# Fitting a nanobody to a NifU family protein

The binder covers a largely helical surface, part greasy and part polar, on a SUF system NifU family Fe-S cluster assembly protein from Verrucomicrobiota. All structures and binding outcomes here come from computation, and none has been measured.

Target: MDLDQLYQDILLDHSRHPRHHGACAGETHRARAENPTCGDEVEVHLRLSPEGRVAEVTFTGQGCALSQASASLLTTKVRGKPQPAALVLANQVHRLLCGEGLPPAELEALGDLQALQGAARYPQRVKCASLAWQALGQALSRPGGQAGA

Starting nanobody: QVQLQESGGGLVQAGGSLRLSCTVSGRTSGTAAMGWFRQAAGKGREFVAAMNWDGSSTYHTDSVKGRFTISKDSAKNTMYLQMNSLKPEDTAVYYCAHLYFDLGPGVIFFWDNWGQGTQVTVSS

Folding the sequences together gives this model.
């Protein structure tokens, strides 16, 4: 199987069948990121448990297939993680999108998020793929337990 | 802006210990989490340990779990990495970095805010 075709299929699936799209029951944190050049926007909604785990994560907003697929992938990978682990994952995704070579074990652990690495070749696509992860980082930056506003 | 300074590296025998420090200066409001990364010669920069800035939780990569402990001194804006039971494969330049930093509305996630790095060399 061609890896480029596999990655395209993953992105297409997530754009057509977004995971955890919509409202977040018991939401404790949220943040929105947007690309002013094209008008794409992604809002990430979180429920953090008292122990600091991402108990639930959803996304809303509008945009190109890549921004929506990236947000969908985010929800599948971040759910259940402690806050610092979710931010490590966001760090790794950002490095992937900027074309930095990740160690092989870290790259393998990303799973389907590897589908995003093709965006690194195109600066405009990097912005689209980054929106959900920027929103996640912003949401998690807020003081604990309450949605920032 | 925000400045990061690592210190505490050096040469140590296998089985020994070192404590690395990362001093954060400049604007620190909005820091969500920080971490330690390392880069061995000819390899990519790999994640070692992270903590949220309020100290409430930590996360370590499996290869250092039980040997390395991330912590901070909230009074001094200083993050630490206590490294025990050091092995030759821990030899690397160690960097501290923000995992995410919120500079206000519309500010994007910044990656290139690394410290200068501190060399750790573990001899057999």
């Amino acid at each position: 199987m061609d890896l480029d075709q596999l990655y395209q299929d993953i992105l297409l699936d997530h754009s057509r069948h977004p995971r955890h799209h919509g409202a977040c029951a018991g939401e404790t944190h949220r943040a929105r990121a947007e690309n002013p050049t094209c008008g794409d926007e992604v809002e990430v909604h979180l429920r953090l448990s008292p122990e600091g785990r991402v108990a639930e994560v959803t996304f809303t907003g509008q945009g190109c297939a890549l921004s929506q697929a990236s947000a969908s992938l985010l929800t599948t990978k971040v759910r259940g993680k402690p806050q610092p682990a979710a931010l490590v994952l966001a760090n790794q995704v950002h490095r992937l999108l900027c074309g930095e070579g990740l160690p092989p074990a870290e790259l393998e652990a990303l799973g389907d998020l590897q589908a995003l690495q093709g965006a690194a070749r195109y600066p405009q696509r990097v912005k689209c793929a980054s929106l959900a992860w920027q929103a996640l980082g912003q949401a998690l930056s807020r003081p604990g337990g309450q949605a920032g506003a | 802006q925000v400045q990061l300074q690592e210190s505490g590296g050096g040469l140590v025998q296998a089985g020994g210990s070192l404590r690395l420090s990362c001093t954060v200066s400049g604007r620190t409001s909005g820091t969500a989490a920080m971490g330690w990364f390392r880069q061995a010669a000819g390899k990519g920069r790999e994640f070692v340990a992270a903590m949220n800035w309020d100290g409430s939780s930590t996360y370590h990569t499996d290869s250092v779990k039980g040997r390395f402990t991330i912590s901070k001194d909230s009074a001094k804006n200083t993050m630490y990495l206590q490294m025990n039971s050091l092995k030759p494969e821990d030899t690397a330049v160690y960097y501290c970095a923000h995992l995410y930093f919120d500079l206000g509305p519309g500010v994007i996630f910044f990656w290139d805010n690394w410290g200068q790095g501190t060399q750790v060399t573990v001899s057999s």

Numbering is sequential along each chain, with no antibody scheme. Initially, the binder's CDR2 loop covers target P84, A85 and V88, while CDR3 spans target L87 to H94 and Q134 to Q138. Each mutant is made from, and compared with, the best design so far.

## 1. F110E

If F110E in CDR3 were the only difference, would predicted binding remain the same? Yes, roughly. The phenylalanine has no steady contact, whereas glutamate hydrogen-bonds to target H94. The pose shifts and binder R45 loses its backbone hydrogen bond to target R95, so gains may offset losses. The starting design stays.

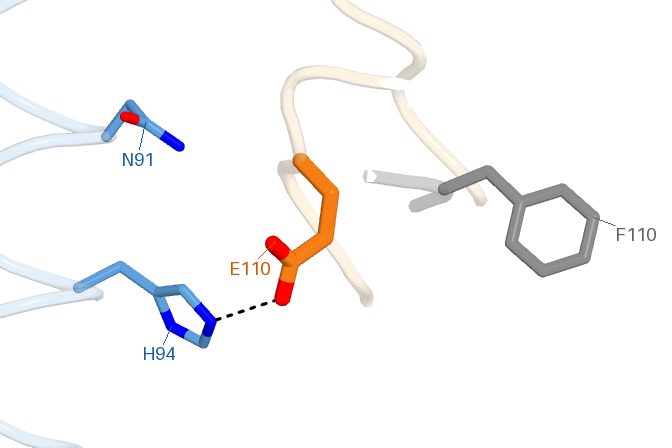
F110E near target N91 and H94, with the old binder laid onto the new pose (old side chain gray, new orange, target blue). The close-ups each come from a single predicted structure, whose polar contacts are dashed; only those that persist from model to model count as bonds in the text.

## 2. D102G

Is D102G in CDR3 predicted to make a better, worse or equivalent binder? A far worse one. Aspartate only grazes target Q138, S141 and R142, yet with glycine the binder cannot be placed reliably. Glycine's flexibility may unsettle the loop.

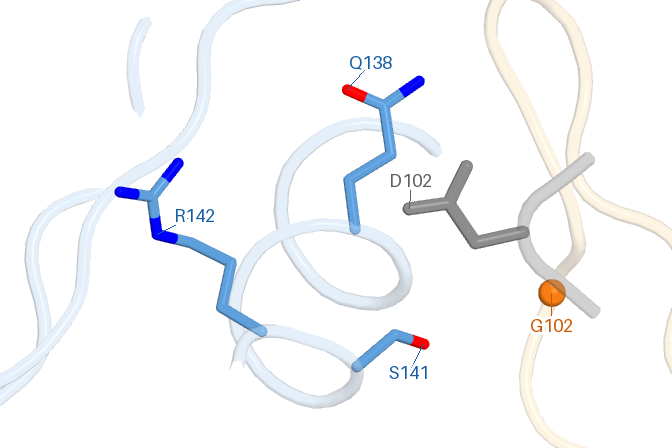
D102G beside target Q138, S141 and R142.

## 3. L99F, I108T, F109W

Do L99F, I108T and F109W in CDR3 leave predicted binding better or worse? Neither; it looks about equal. Where F109 brushes target Q134, tryptophan also reaches A90, H94 and W133. However, binder position 99 trades target V88 and N91 for G137, and 108 releases target Q134. These changes may cancel, and none is kept.

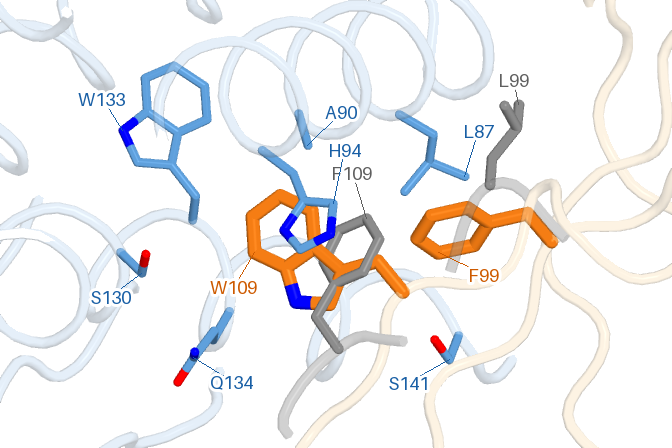
F109W and L99F among target L87, A90, H94, W133 and Q134.

## 4. I108Y

Does I108Y in CDR3 outperform the starting design in predicted binding? Yes. Isoleucine rests against target Q134, but tyrosine finds no steady partner, and binder E46 approaches the like-charged target E106. The contacts do not explain the gain. This becomes the best design so far.

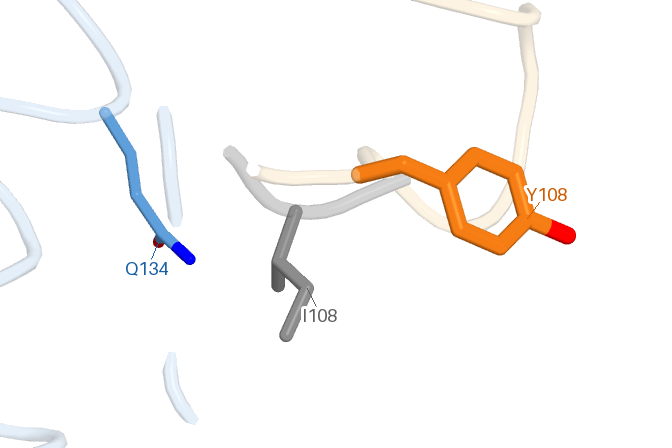
I108Y near target Q134.

## 5. Y59K, L99Y, W111R

With Y59K in CDR2 plus L99Y and W111R in CDR3, would predicted binding remain the same? No, it would fall sharply. Originally, Y59 covers target P84, A85 and V88, L99 meets target L87, V88 and N91, and W111 touches target H94. The mutant has no dependable pose. Charges may suit this partly greasy surface poorly, but no substitution is isolated.

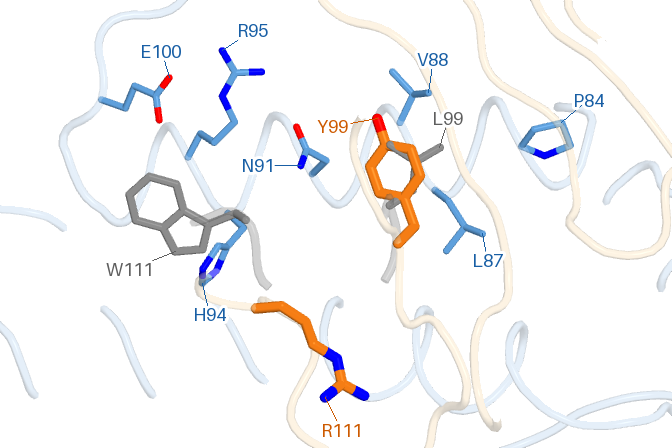
W111R and L99Y, laid onto the earlier pose, near target L87, V88, N91 and H94.

## 6. L99Y, Y100T, V107D

Are L99Y, Y100T and V107D in CDR3 expected to give a better, worse or equivalent binder? A much worse one. In a shifted pose, Y99 holds only target L87, and T100 abandons target G137 and Q138. Binder position 107 has no steady contact either way. Thinner coverage of the helices is a plausible cause.

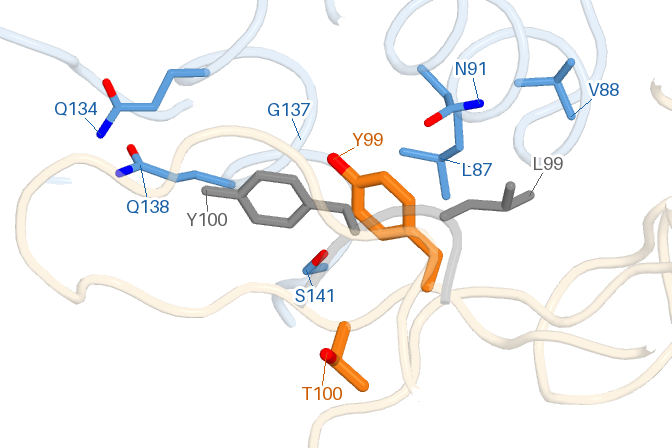
L99Y and Y100T near target L87, V88, N91, G137 and Q138.

## 7. A33V, V107G, F109L

Do A33V in CDR1 plus V107G and F109L in CDR3 leave predicted binding better or worse? Better. Unlike F109, which skims target Q134, leucine nestles against L87, A90, N91 and G137, with a backbone hydrogen bond to N91. V33 meets target P84, where alanine only grazed L87, and G107 brushes target Q134.

The pose shifts: binder F101 gains target G137 and Q138, binder F47 gains packing against target E106, and the like-charge pairing disappears. Closer nonpolar fit probably helps, though the credit cannot be divided. All three substitutions join I108Y in the best design so far.

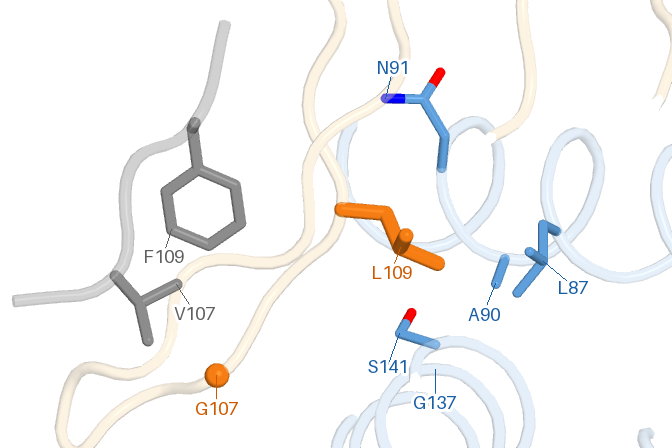
F109L and V107G, with the old binder laid onto the new pose, near target L87, A90, N91 and G137.

## 8. S56H, S57F, Y59M

Does the CDR2 mutant S56H, S57F, Y59M outperform the best design so far? No, it is predicted to underperform badly. H56 loses a faint contact with target E51, F57 extends from target P84 to E51, G52, R53 and P82, and M59 retains target A85 and V88. The pose shifts, and the added contacts bring no net benefit.

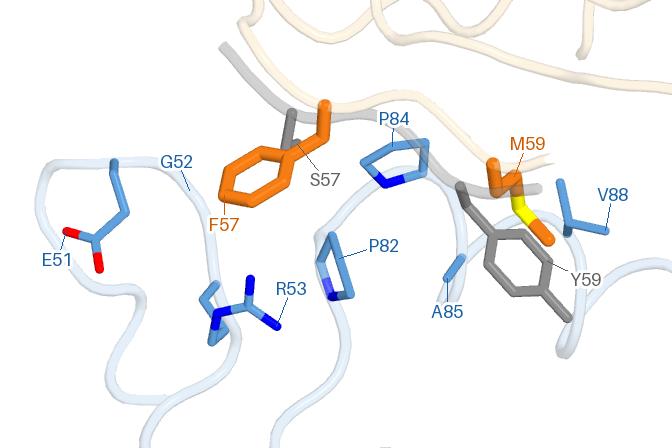
S57F and Y59M near target E51, G52, R53, P82, P84, A85 and V88.

## 9. N52W

If N52W in CDR2 were the only difference, would predicted binding hold steady? No, it would drop steeply. Asparagine hydrogen-bonds to target Q83 and lies against P84. With tryptophan, no convincing pose emerges, suggesting that the bulky ring cannot fill this small polar role.

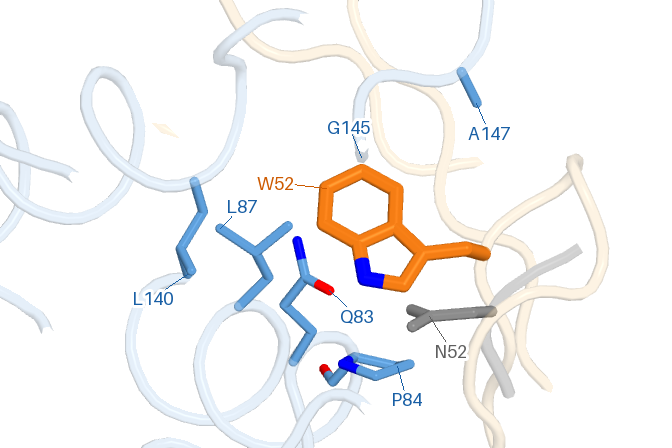
N52W near target Q83, P84 and L87.

## 10. Y59M

Is Y59M alone predicted to be better, worse or equivalent? Far worse. Tyrosine covers target A85 and V88, but methionine keeps only A85, and binder F47 stops packing against target E106. A flexible chain seems a poor replacement for the flat ring, which may also help explain mutant 8.

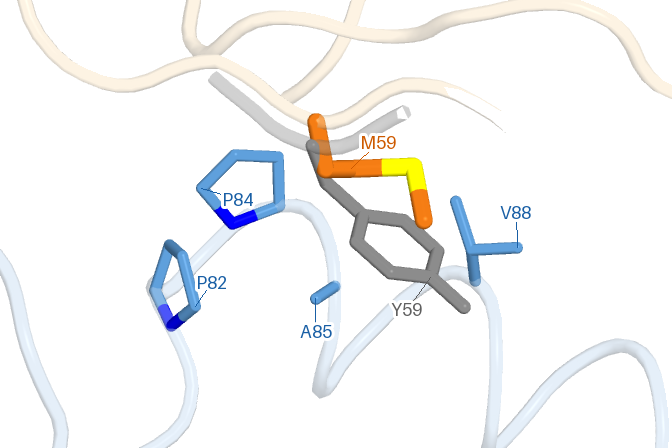
Y59M beside target P82, P84, A85 and V88.

## 11. Y59F, L109F, F110L

Do Y59F in CDR2 plus L109F and F110L in CDR3 leave predicted binding better or worse? Much worse. F59 loses target V88, while F109 preserves leucine's contacts and position 110 still grazes target N91. The missing tyrosine hydroxyl might matter, but it is not tested alone.

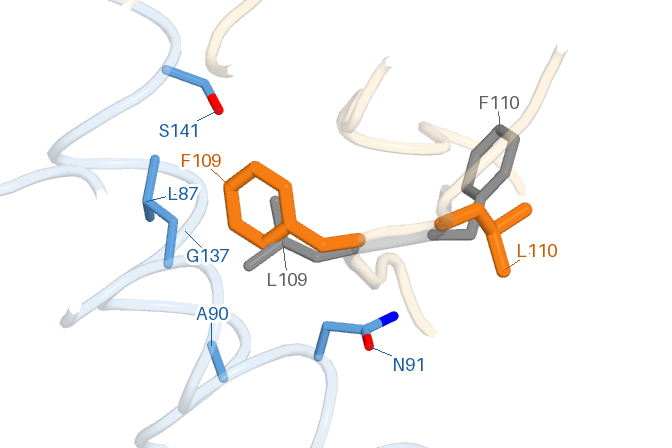
L109F and F110L near target L87, A90, N91 and G137.

## 12. F101T, Y108I, L109F

Does the CDR3 mutant F101T, Y108I, L109F outperform the best design so far? No, it is predicted to fall far short. T101 hydrogen-bonds to target S141 but gives up G137 and Q138. F109 keeps its backbone bond yet loses packing against target L87 and N91. I108, like tyrosine here, touches target H94. The new hydrogen bond apparently cannot replace the lost packing.

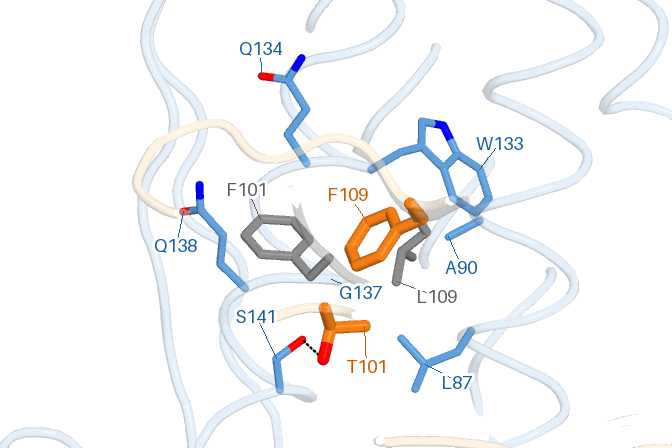
L109F and F101T near target L87, A90, G137, Q138 and S141.

## 13. N52Y, L99D, F101I

With N52Y in CDR2 plus L99D and F101I in CDR3, would predicted binding remain the same? No, it would decrease greatly. No trustworthy pose remains. Position 52 again receives a large ring, aspartate puts charge where leucine meets target L87, and isoleucine replaces the ring covering target G137, Q138 and S141. Any of these could contribute.

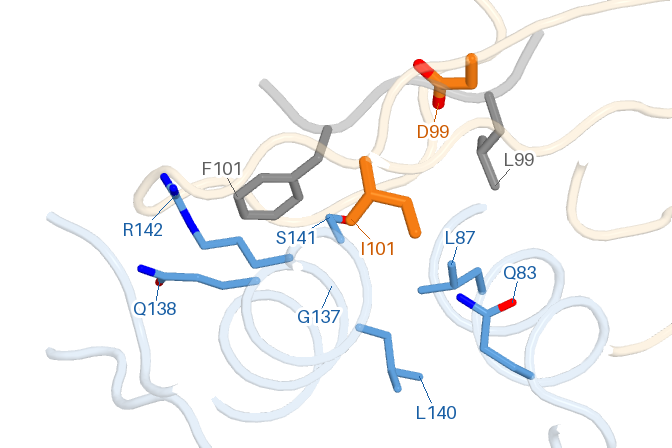
F101I and L99D, laid onto the earlier pose, near target L87, G137, Q138 and S141.

## 14. S57P, T58M, F110E

Are S57P and T58M in CDR2 plus F110E in CDR3 expected to be better, worse or equivalent? Worse. P57 adds target G52 and P82 to P84, while positions 58 and 110 remain peripheral. Binder F47 loses its packing against target E106. Proline may constrain the loop awkwardly, but the cause is unresolved.

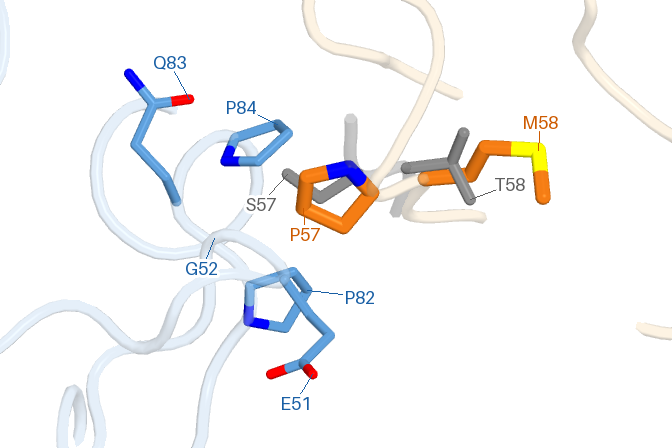
S57P and T58M near target G52, P82 and P84.

## 15. T31V, Y59F, L109I

Do T31V in CDR1, Y59F in CDR2 and L109I in CDR3 leave predicted binding better or worse? Considerably worse. Position 31 still lacks steady contact, and F59 keeps target A85 and V88 while adding P84. I109 retains the backbone bond to target N91 but none of leucine's packing. Branching closer to the backbone may spoil the fit.

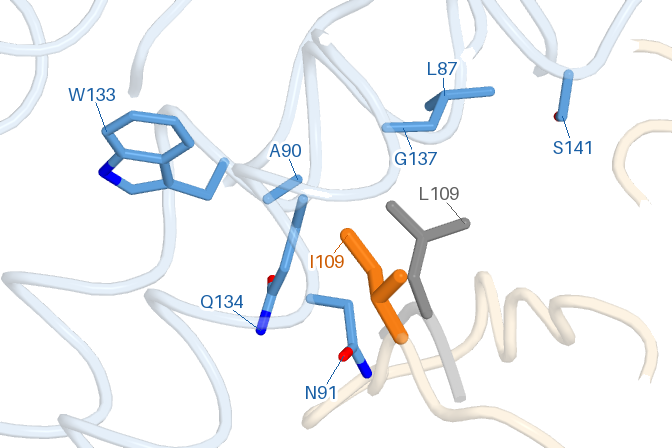
L109I near target L87, A90, N91 and G137.

## What this target wants

Mutant 7, carrying A33V, V107G, I108Y and F109L, is the best overall. It has a confidently modelled interface and is predicted to bind far better than the start.

Final nanobody: QVQLQESGGGLVQAGGSLRLSCTVSGRTSGTAVMGWFRQAAGKGREFVAAMNWDGSSTYHTDSVKGRFTISKDSAKNTMYLQMNSLKPEDTAVYYCAHLYFDLGPGGYLFWDNWGQGTQVTVSS

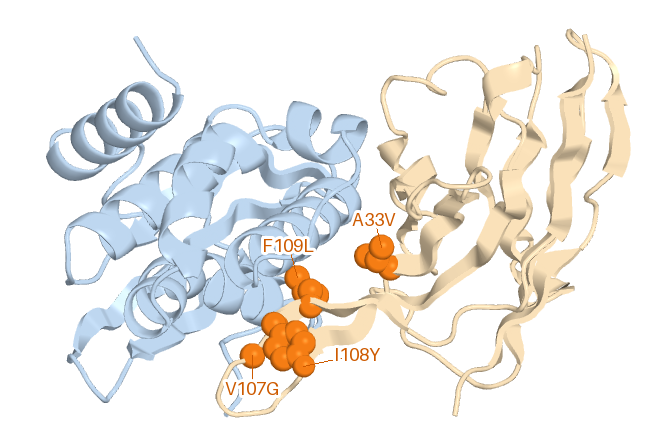
The final complex, with the target pale blue, the binder pale orange and substituted side chains as orange spheres.

The predictions favor nonpolar coverage of the helices: binder L99 and L109 around target L87 and N91, aromatic F101 over target G137 and Q138, and V33 against target P84. In the framework, binder F47 meets target V88 and E106. Hydrogen bonds from binder N52 to target Q83, and from binder L109 and W111 to target N91, complete the fit.

Single substitutions give the firmest guidance, favoring tyrosine at binder positions 59 and 108, small polar asparagine at 52, and aspartate over glycine at 102. The predictions argue against large rings at 52 and, less certainly, against new charges on the greasy patch or replacing L109. Extra contacts at the edge do not by themselves promise better predicted binding.